# Fitting an antibody to an acidic, partly nonpolar site

How does an antibody grip a surface where carboxylates crowd beside nonpolar side chains? Charged groups need partners to make up for the water they lose, while nonpolar patches need a close fit. This is the problem posed by our target, a DUF6894 domain-containing protein from Bosea sp. PAMC 26642.

Target sequence: MPRFFFTTHDSSSVDIDDEGLDFPNERAAKNAAQRALVDIADEHLPDGERADFKVEVENADHAKIYDASLRFEAREPGQTAEDNDRALDEAADRIAAALKGMR

Starting antibody Fv: VH: QVQLVESGGGVVQPGRSLRLSCAASGFTISGKKMHWVRQAPGKGLEWVAIIRNKRGLKYYADSVKGRFTISRDNSKNTLHLQMNSLRAEDTAIYYCARFGFPFSGSPSDEDYYVWGQGTTVTVSS VL: QSVLTQPPSVSEAPRQRVTISCSGSSSNTEDLFINWYQQFPGKAPKLLIYYDINRLSGVSDRFSGSKSGTSASLAISGLQSEDEAYYYCAASGDGGRSYVFGGGTKLTVL

Predicted complex (target, then binder):
């Protein structure tokens, strides 16, 4: 049976798989990676407003053959892209004022 | 060492209630998939309930739905099974278990799948 | 309808090979990775094989798992009297919301 290695990422850590698991083919290894990704996310949510999860798969030669990722974002009602744009505009105005003061 | 230890079993009459506890050590149960599994005398293994993720989503076998409640106390790292309206057919050894997955950050594969020793519940008049 | 079907019993002579089957009822259930447990009377089950074919550390290489389609098998070679036990296949079910055990197979070494 071919052996595959699964490196997992969450927002705070990387877990490198140095033991590996056997699967009959790449399709089975990819399916296992997708399942692992869902299980990792399930264990860590709700870890806050945003989290990123990733599973990378390598074959026995340690060549990367697959990765899968899952991004979680949670927002409270009322926060919008407009609010974020306003914050950026306010920051730009502060910078512009500081530059004018140099004259 | 990863370990699960059940307690709270005993002999009770039909219609009564009993609360089982499962103390976990060597890992944090918050967020984990935790299960109760039972085995009636001379019978096979029967899955009873799961609690999963940090929100504590709960699912039950049809045979216990509405009568049993799985819960956990993260501050004490303890899993519970509240069993109400007990029936003779609930007589069994009750196990708590973690059915993990590879790559969960465990240093060895034996930490992925952990069973307690079981606690015996007998429902008889 | 997550059902795992096992024969109720199998038997074979010492030093021979036996196979225990486990058949799923669903042909396309996405989470059909089979685990195998060994259980002696009065003891908690012990995991032998996980993710269809992967042997747990410390389990003898006389035990092997295989899977073809919706059917899985546990093979035990070089049978010994201490292999007499109940064997259960199991899998996560309903998208990870449940867990399913087969009915169990009693192995008798003749």
């Amino acid at each position: 049976m071919p052996r595959f290695f699964f490196t997992t990422h969450d927002s705070s850590s990387v877990d490198i798989d140095d033991e590996g698991l056997d699967f009959p083919n790449e399709r089975a290894a990819k399916n296992a990676a997708q399942r692992a990704l869902v299980d990792i996310a399930d264990e860590h949510l709700p870890d806050g407003e945003r989290a990123d999860f990733k599973v990378e798969v390598e074959n026995a030669d340690h060549a990367k053959i697959y990765d899968a990722s899952l991004r979680f974002e949670a927002r409270e009602p009322g926060q919008t892209a407009e609010d974020n744009d306003r914050a950026l505009d306010e920051a730009a105005d502060r910078i512009a004022a500081a530059l004018k003061g140099m004259r | 060492q990863v370990q699960l230890v059940e307690s709270g079993g005993g002999v009770v009459q039909p219609g009564r209630s009993l609360r089982l506890s499962c103390a976990a050590s060597g890992f944090t149960i918050s967020g984990k998939k935790m299960h109760w599994v039972r085995q009636a005398p001379g019978k096979g293994l029967e899955w009873v309930a799961i609690i999963r993720n940090k929100r504590g989503l709960k699912y039950y076998a049809d045979s216990v739905k509405g009568r049993f409640t799985i819960s956990r106390d993260n501050s004490k790292n303890t899993l519970h099974l509240q069993m109400n309206s007990l029936r003779a057919e609930d007589t069994a050894i009750y196990y708590c278990a973690r059915f993990g997955f590879p790559f969960s950050g465990s240093p060895s594969d034996e930490d992925y799948y952990v069973w307690g020793q079981g606690t015996t519940v007998t429902v008889s008049s | 309808q997550s059902v795992l079907t096992q024969p109720p019993s199998v038997s074979e002579a010492p030093r021979q090979r036996v196979t225990i089957s486990c058949s799923g009822s669903s042909s396309n259930t996405e989470d059909l990775f089979i685990n195998w447990y060994q259980q002696f009377p009065g003891k908690a089950p012990k995991l032998l094989i996980y993710y269809d074919i992967n042997r747990l550390s410390g389990v003898s290489d006389r035990f092997s798992g295989s899977k073809s389609g919706t059917s899985a098998s546990l093979a035990i070679s070089g049978l010994q009297s201490e292999d007499e036990a109940y064997y259960y296949c199991a899998a996560s079910g309903d998208g990870g919301r449940s867990y399913v055990f087969g009915g169990g197979t009693k192995l008798t070494v003749l």

Numbering is sequential along each chain, and residues marked VH or VL belong to the antibody. Every structure and outcome here is predicted, with no input from binding measurements.

## The acidic helix and the CDR-L2 edge

The first mutant combines VH N53Q, R98Q and S104D. VH Asn53 hydrogen-bonds to target Asp42, VH Arg98 forms a salt bridge with target Glu43, and VH Ser104 grazes target Asp15. Is a colleague right to expect weaker binding than with the starting design?

Result: Yes, predicted binding is far weaker, and no reliable pose emerges. Removing a positive charge and adding a negative one probably suits this acidic surface poorly, though the edits cannot be separated.

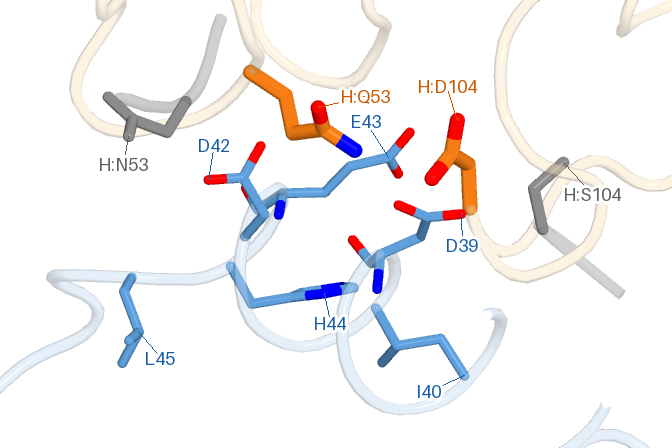
VH N53Q and S104D overlaid on the earlier pose near target Asp39, Asp42 and Glu43, with old side chains gray, new ones orange and target residues blue. Here and below, any dashes link polar atoms that lie close in one sampled model; the description keeps to bonds found in a majority of the models.

Now take VH G31E with VL E30Y and I53L. VH Gly31 brushes target Asp42 and Glu43, VL Glu30 has no steady contact, and VL Ile53 rests on target Met1 and Asp22. Do these edits make the binder less effective?

Result: Yes, it is predicted to be less effective. VL Leu53 loses target Met1, and VH Arg98 loses its bridge to target Glu43, although VH Lys33 gains one to target Asp42. Repulsion between VH Glu31 and target Glu43 may contribute.

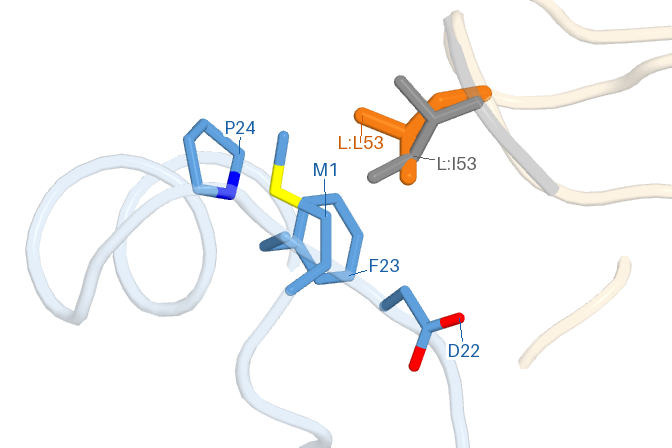
VL I53L beside target Met1, Asp22 and Phe23.

Consider VH R52W and G105S with VL Y51Q. VH Arg52 pairs with target Asp42, the VH Gly105 backbone hydrogen-bonds to target Asp15, and VL Tyr51 lies against target Phe23 and Ala32. What is the impact on binding strength?

Result: Predicted strength falls sharply, and the pose becomes uncertain. Giving up both a charge pair and an aromatic contact is a plausible cause.

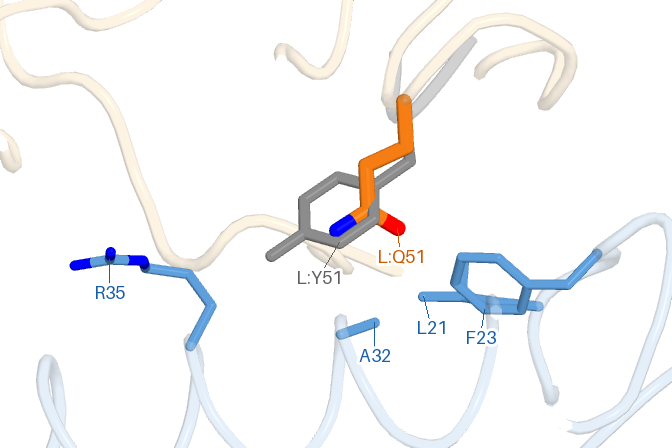
VL Y51Q overlaid on the earlier pose near target Leu21, Phe23 and Ala32.

## The VL loops, from target Leu21 to Arg35

VL Asn54 touches target Leu21 and hydrogen-bonds to the backbone of target Asp22. What should VL N54P do to target engagement?

Result: Engagement is probably much weaker, with no dependable model of the complex. Proline cannot donate a hydrogen bond and may also distort the loop.

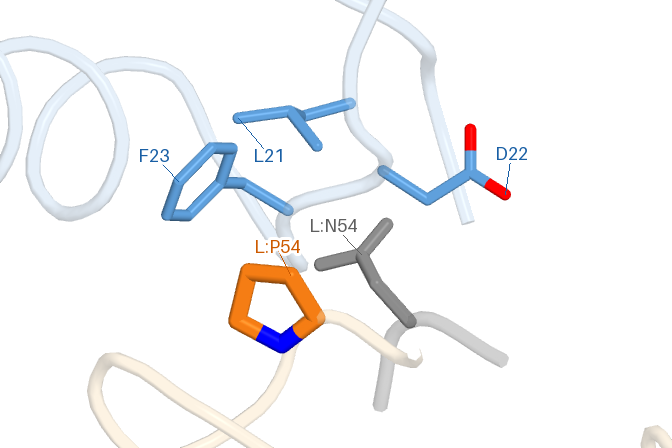
VL N54P beside target Leu21, Asp22 and Phe23.

VL Leu32, in CDR-L1, makes no lasting contact with the target. Which word describes the binding consequence of VL L32E?

Result: Improvement, by prediction, and this mutant becomes the running best. VL Glu32 forms a salt bridge with target Arg35, which also gains a hydrogen bond from the VL Asp31 backbone, while VL Tyr51 reaches target Leu21. Even this acidic site seems to welcome a carboxylate aimed at its arginine.

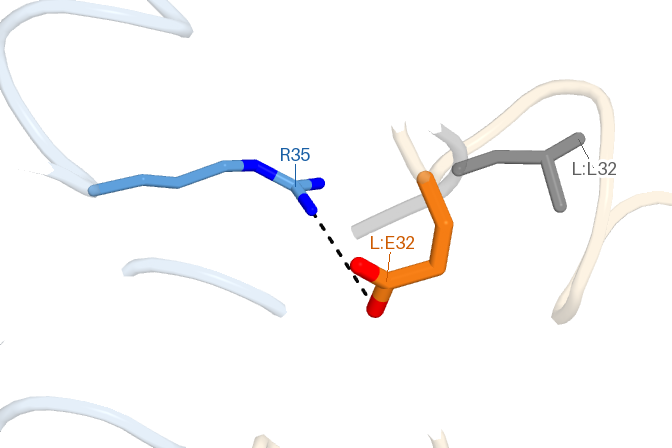
VL L32E beside target Arg35, with the two designs superimposed.

VL Asn54 now sits against target Leu21 and Asp22, keeping its hydrogen bond. Is a colleague right to expect VL N54D to bind more poorly than the running best?

Result: Yes, far more poorly in the model, which settles on no clear pose. Aspartate keeps the shape but brings negative charge near target Asp22. Like proline, it lacks a side-chain donor, suggesting that the amide matters.

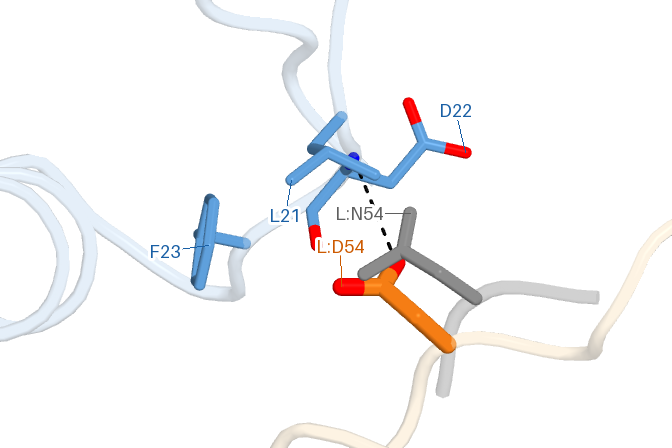
VL N54D beside target Leu21, Asp22 and Phe23.

VL Phe33 lies against target Phe23, Ala32 and Arg35. Does VL F33L make the binder less effective?

Result: Yes, predicted binding is much weaker and cannot be assigned a trustworthy pose. Leucine is still nonpolar, but probably cannot span these neighbors as a flat ring does.

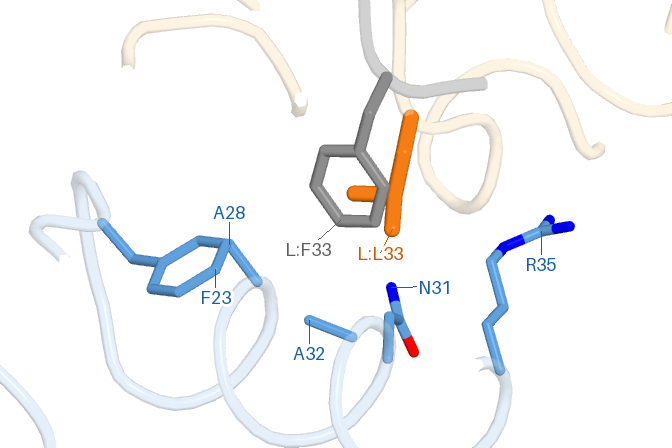
VL F33L among target Phe23, Asn31, Ala32 and Arg35.

## The VH loops facing target Asp42

Next come VH G31T, N53L and L57V. VH Gly31 skims target Asp42 and Glu43, VH Asn53 hydrogen-bonds to target Asp42, and VH Leu57 just reaches target Asp89. How does binding strength respond?

Result: Computed strength drops steeply, despite new contacts. VH Thr31 hydrogen-bonds to the target Glu43 backbone, VH Lys33 adds bonds to target Asp42 and Glu43, and VH Val57 stays marginal. However, VH Leu53 presses against target Asp42 and Asp89, and covering carboxylates without hydrogen-bonding to them may outweigh the gains.

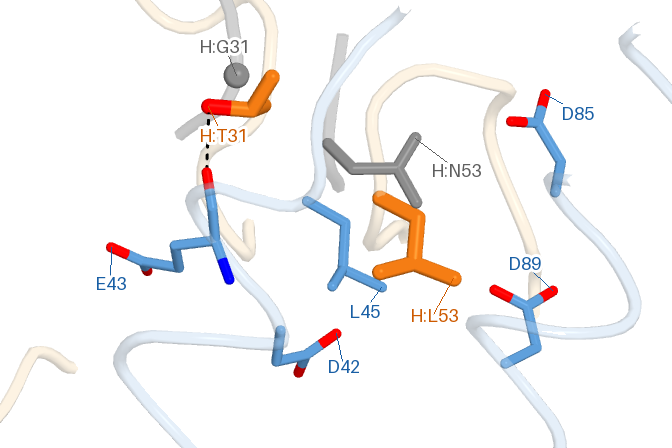
VH N53L and G31T near target Asp42, Glu43 and Asp89.

In the running best, VH Arg52 forms salt bridges with both target Asp42 and Asp89. What follows for engagement from VH R52S?

Result: Much weaker engagement is expected, and the antibody's placement is unresolved. Serine presumably lacks the reach and charge to serve these acids.

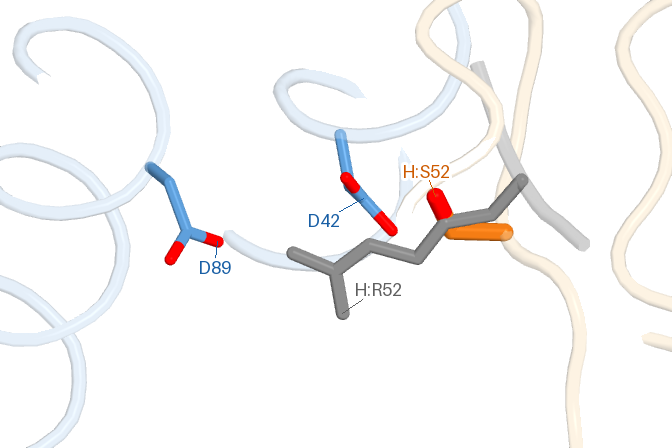
VH R52S beside target Asp42 and Asp89.

Another mutant joins VH K33N and N53Q with VL E30Y. VH Lys33 pairs with target Asp39, VH Asn53 bonds to target Asp42, and VL Glu30 grazes target Arg103. What happens to binding?

Result: Decline, predicted to be large, with no credible pose. The missing lysine charge is one suspect. Every mutant replacing VH Asn53 also fares badly, though none changes it alone.

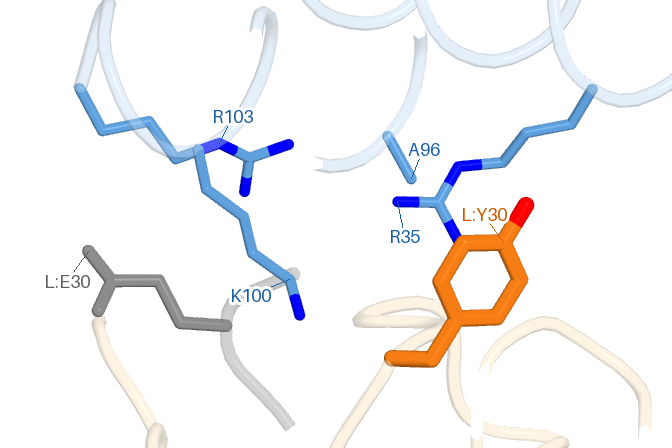
VL E30Y overlaid on the earlier pose near target Arg35, Lys100 and Arg103.

VH R52Q puts a long polar side chain in place of the arginine bridging target Asp42 and Asp89. A colleague expects poorer binding; do you agree?

Result: The prediction agrees, by a wide margin, and yields no settled pose. Glutamine can donate hydrogen bonds, but like serine and tryptophan it is neutral, so positive charge appears to be what this position needs.

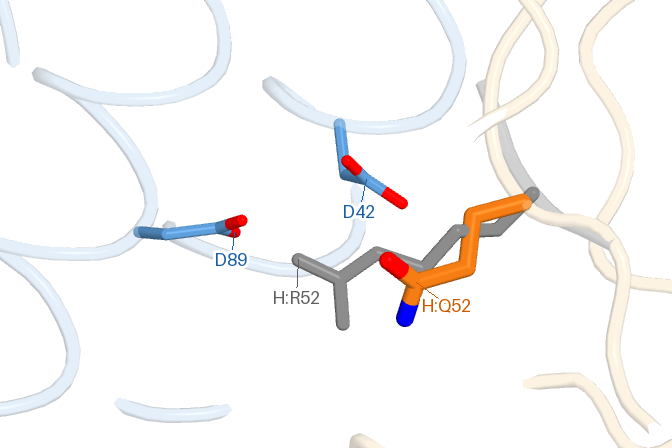
VH R52Q overlaid on the earlier pose near target Asp42 and Asp89.

## CDR-H3 and the neighboring loops

Consider VH G100R, P102V and F103L. VH Gly100 has no steady contact, and VH Pro102 brushes target Leu21. VH Phe103 sits between strand and helix, against target Phe6, Thr8, Leu21, Ala32, Ala33 and Ala36. Is this mutant a less effective binder?

Result: No, it is predicted to be more effective and becomes the running best. VH Arg100 pairs with target Glu43, VH Val102 makes no steady contact, and the VH Gly105 backbone bonds to target Asp17. VH Leu103 nestles against target Phe6, Ala32, Ala36 and Val55. Added positive charge and a better pocket fit could both help, but no edit can claim the gain alone.

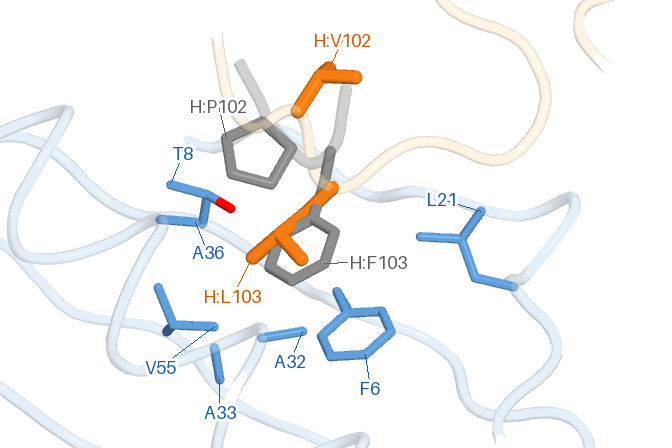
VH F103L and P102V near target Phe6, Leu21, Ala32, Ala36 and Val55.

VL Ile53 rests on target Met1 and Asp22. What impact does VL I53V have on binding strength?

Result: Predicted strength increases, giving a new running best. Valine keeps both contacts, and VL Asn54 regains packing against target Asp22. It retains the branching near the backbone that leucine lacks, and its smaller size may let the loop settle closer.

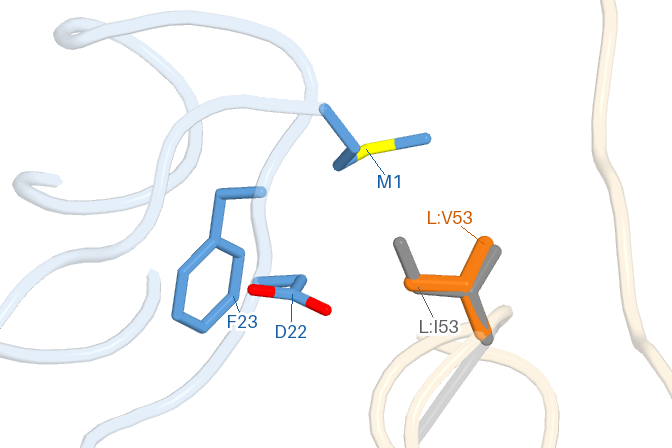
VL I53V beside target Met1, Asp22 and Phe23.

VL Arg97, in CDR-L3, has no regular partner on the target. What would you predict for engagement with VL R97K?

Result: Probably little change, so the running best stands. Lysine finds no partner either and preserves the charge.

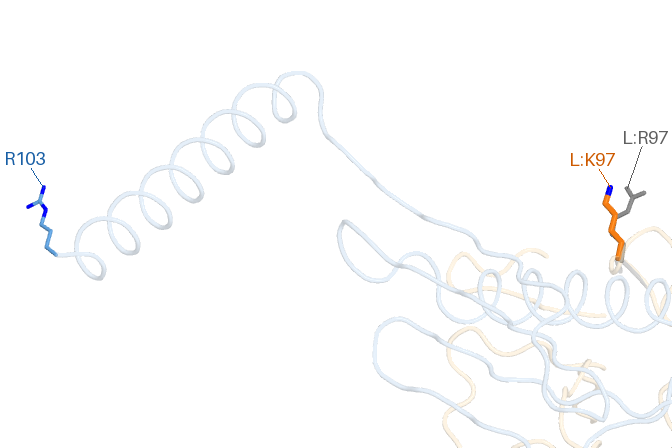
VL R97K with target Arg103.

Now combine VH K32N and F101E with VL Y51N. VH Lys32 skims target Glu43, VH Phe101 covers target Arg35 and Ala36, and VL Tyr51 contacts target Leu21, Phe23 and Ala32. Which word sums up the effect on binding?

Result: Decline, a severe one by prediction, leaving the pose in doubt. The mutant gives up two aromatic rings and becomes more negative, and either could be costly.

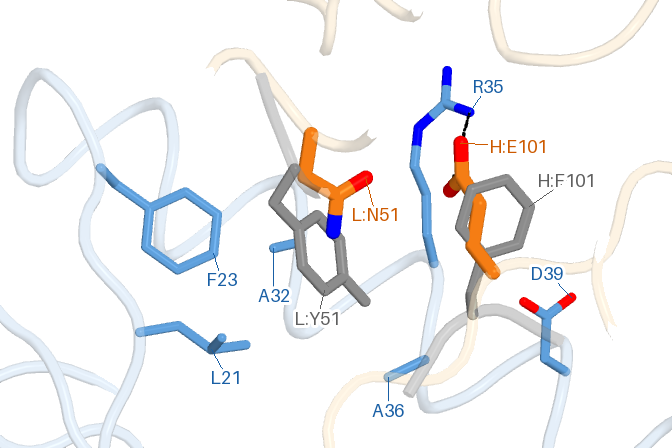
VH F101E and VL Y51N overlaid on the earlier pose near target Leu21, Phe23, Arg35 and Ala36.

VL Gly95, in CDR-L3, makes no lasting target contact. Is a colleague right to expect poorer binding from VL G95P?

Result: No, predicted binding is comparable, and the running best is kept. Proline also stays clear of the target, which probably explains the tolerance.

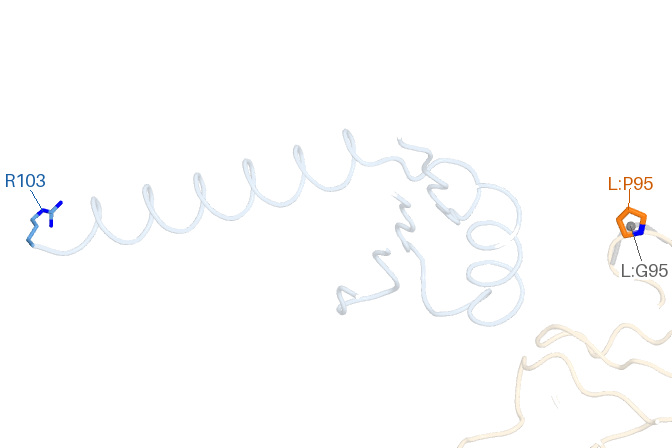
VL G95P with target Arg103.

## What this target wants

The best design carries VH G100R, P102V and F103L with VL L32E and I53V. It is predicted to bind far better than the start, and its modelled interface is well defined.

Final design: VH: QVQLVESGGGVVQPGRSLRLSCAASGFTISGKKMHWVRQAPGKGLEWVAIIRNKRGLKYYADSVKGRFTISRDNSKNTLHLQMNSLRAEDTAIYYCARFRFVLSGSPSDEDYYVWGQGTTVTVSS VL: QSVLTQPPSVSEAPRQRVTISCSGSSSNTEDEFINWYQQFPGKAPKLLIYYDVNRLSGVSDRFSGSKSGTSASLAISGLQSEDEAYYYCAASGDGGRSYVFGGGTKLTVL

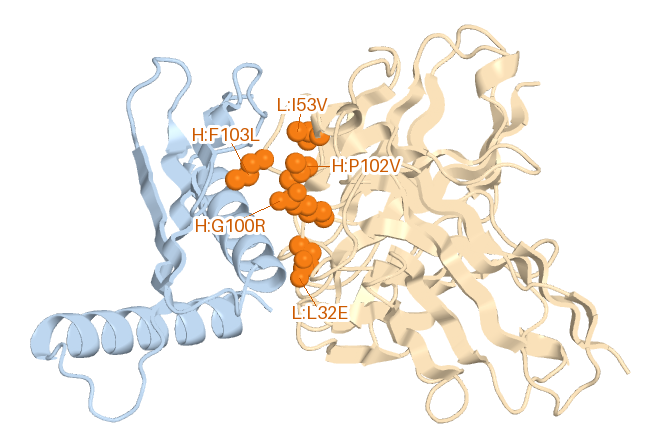
The final complex, with the target pale blue, the antibody pale orange and side chains that differ from the start as orange spheres.

Along the acidic stretch, the predictions favor positive side chains: VH Lys33 at target Asp39, VH Arg52 at Asp42, VH Arg98 at Glu43 and VH Lys54 at Asp47. VH Arg52 has the most direct support, while the bridge from VH Arg100 does not persist in the final model. Target Arg35 instead favors an acid, VL Glu32.

On the nonpolar patch, they favor VH Leu103 in the pocket by target Phe6 and Val55, VH Phe101 over target Arg35 and Ala36, and the rings of VL Phe33, Tyr50 and Tyr51 around target Leu21, Phe23 and Ala32. Compact VL Val53 suits the edge at target Met1. Asparagines supply hydrogen bonds, VL Asn54 to the target Asp22 backbone and VH Asn53 to target Asp42.

The predictions argue against neutralizing VH Arg52, removing the VL Phe33 ring or losing the VL Asn54 amide. With less certainty, they also disfavor placing acids or nonpolar side chains against the target's carboxylates.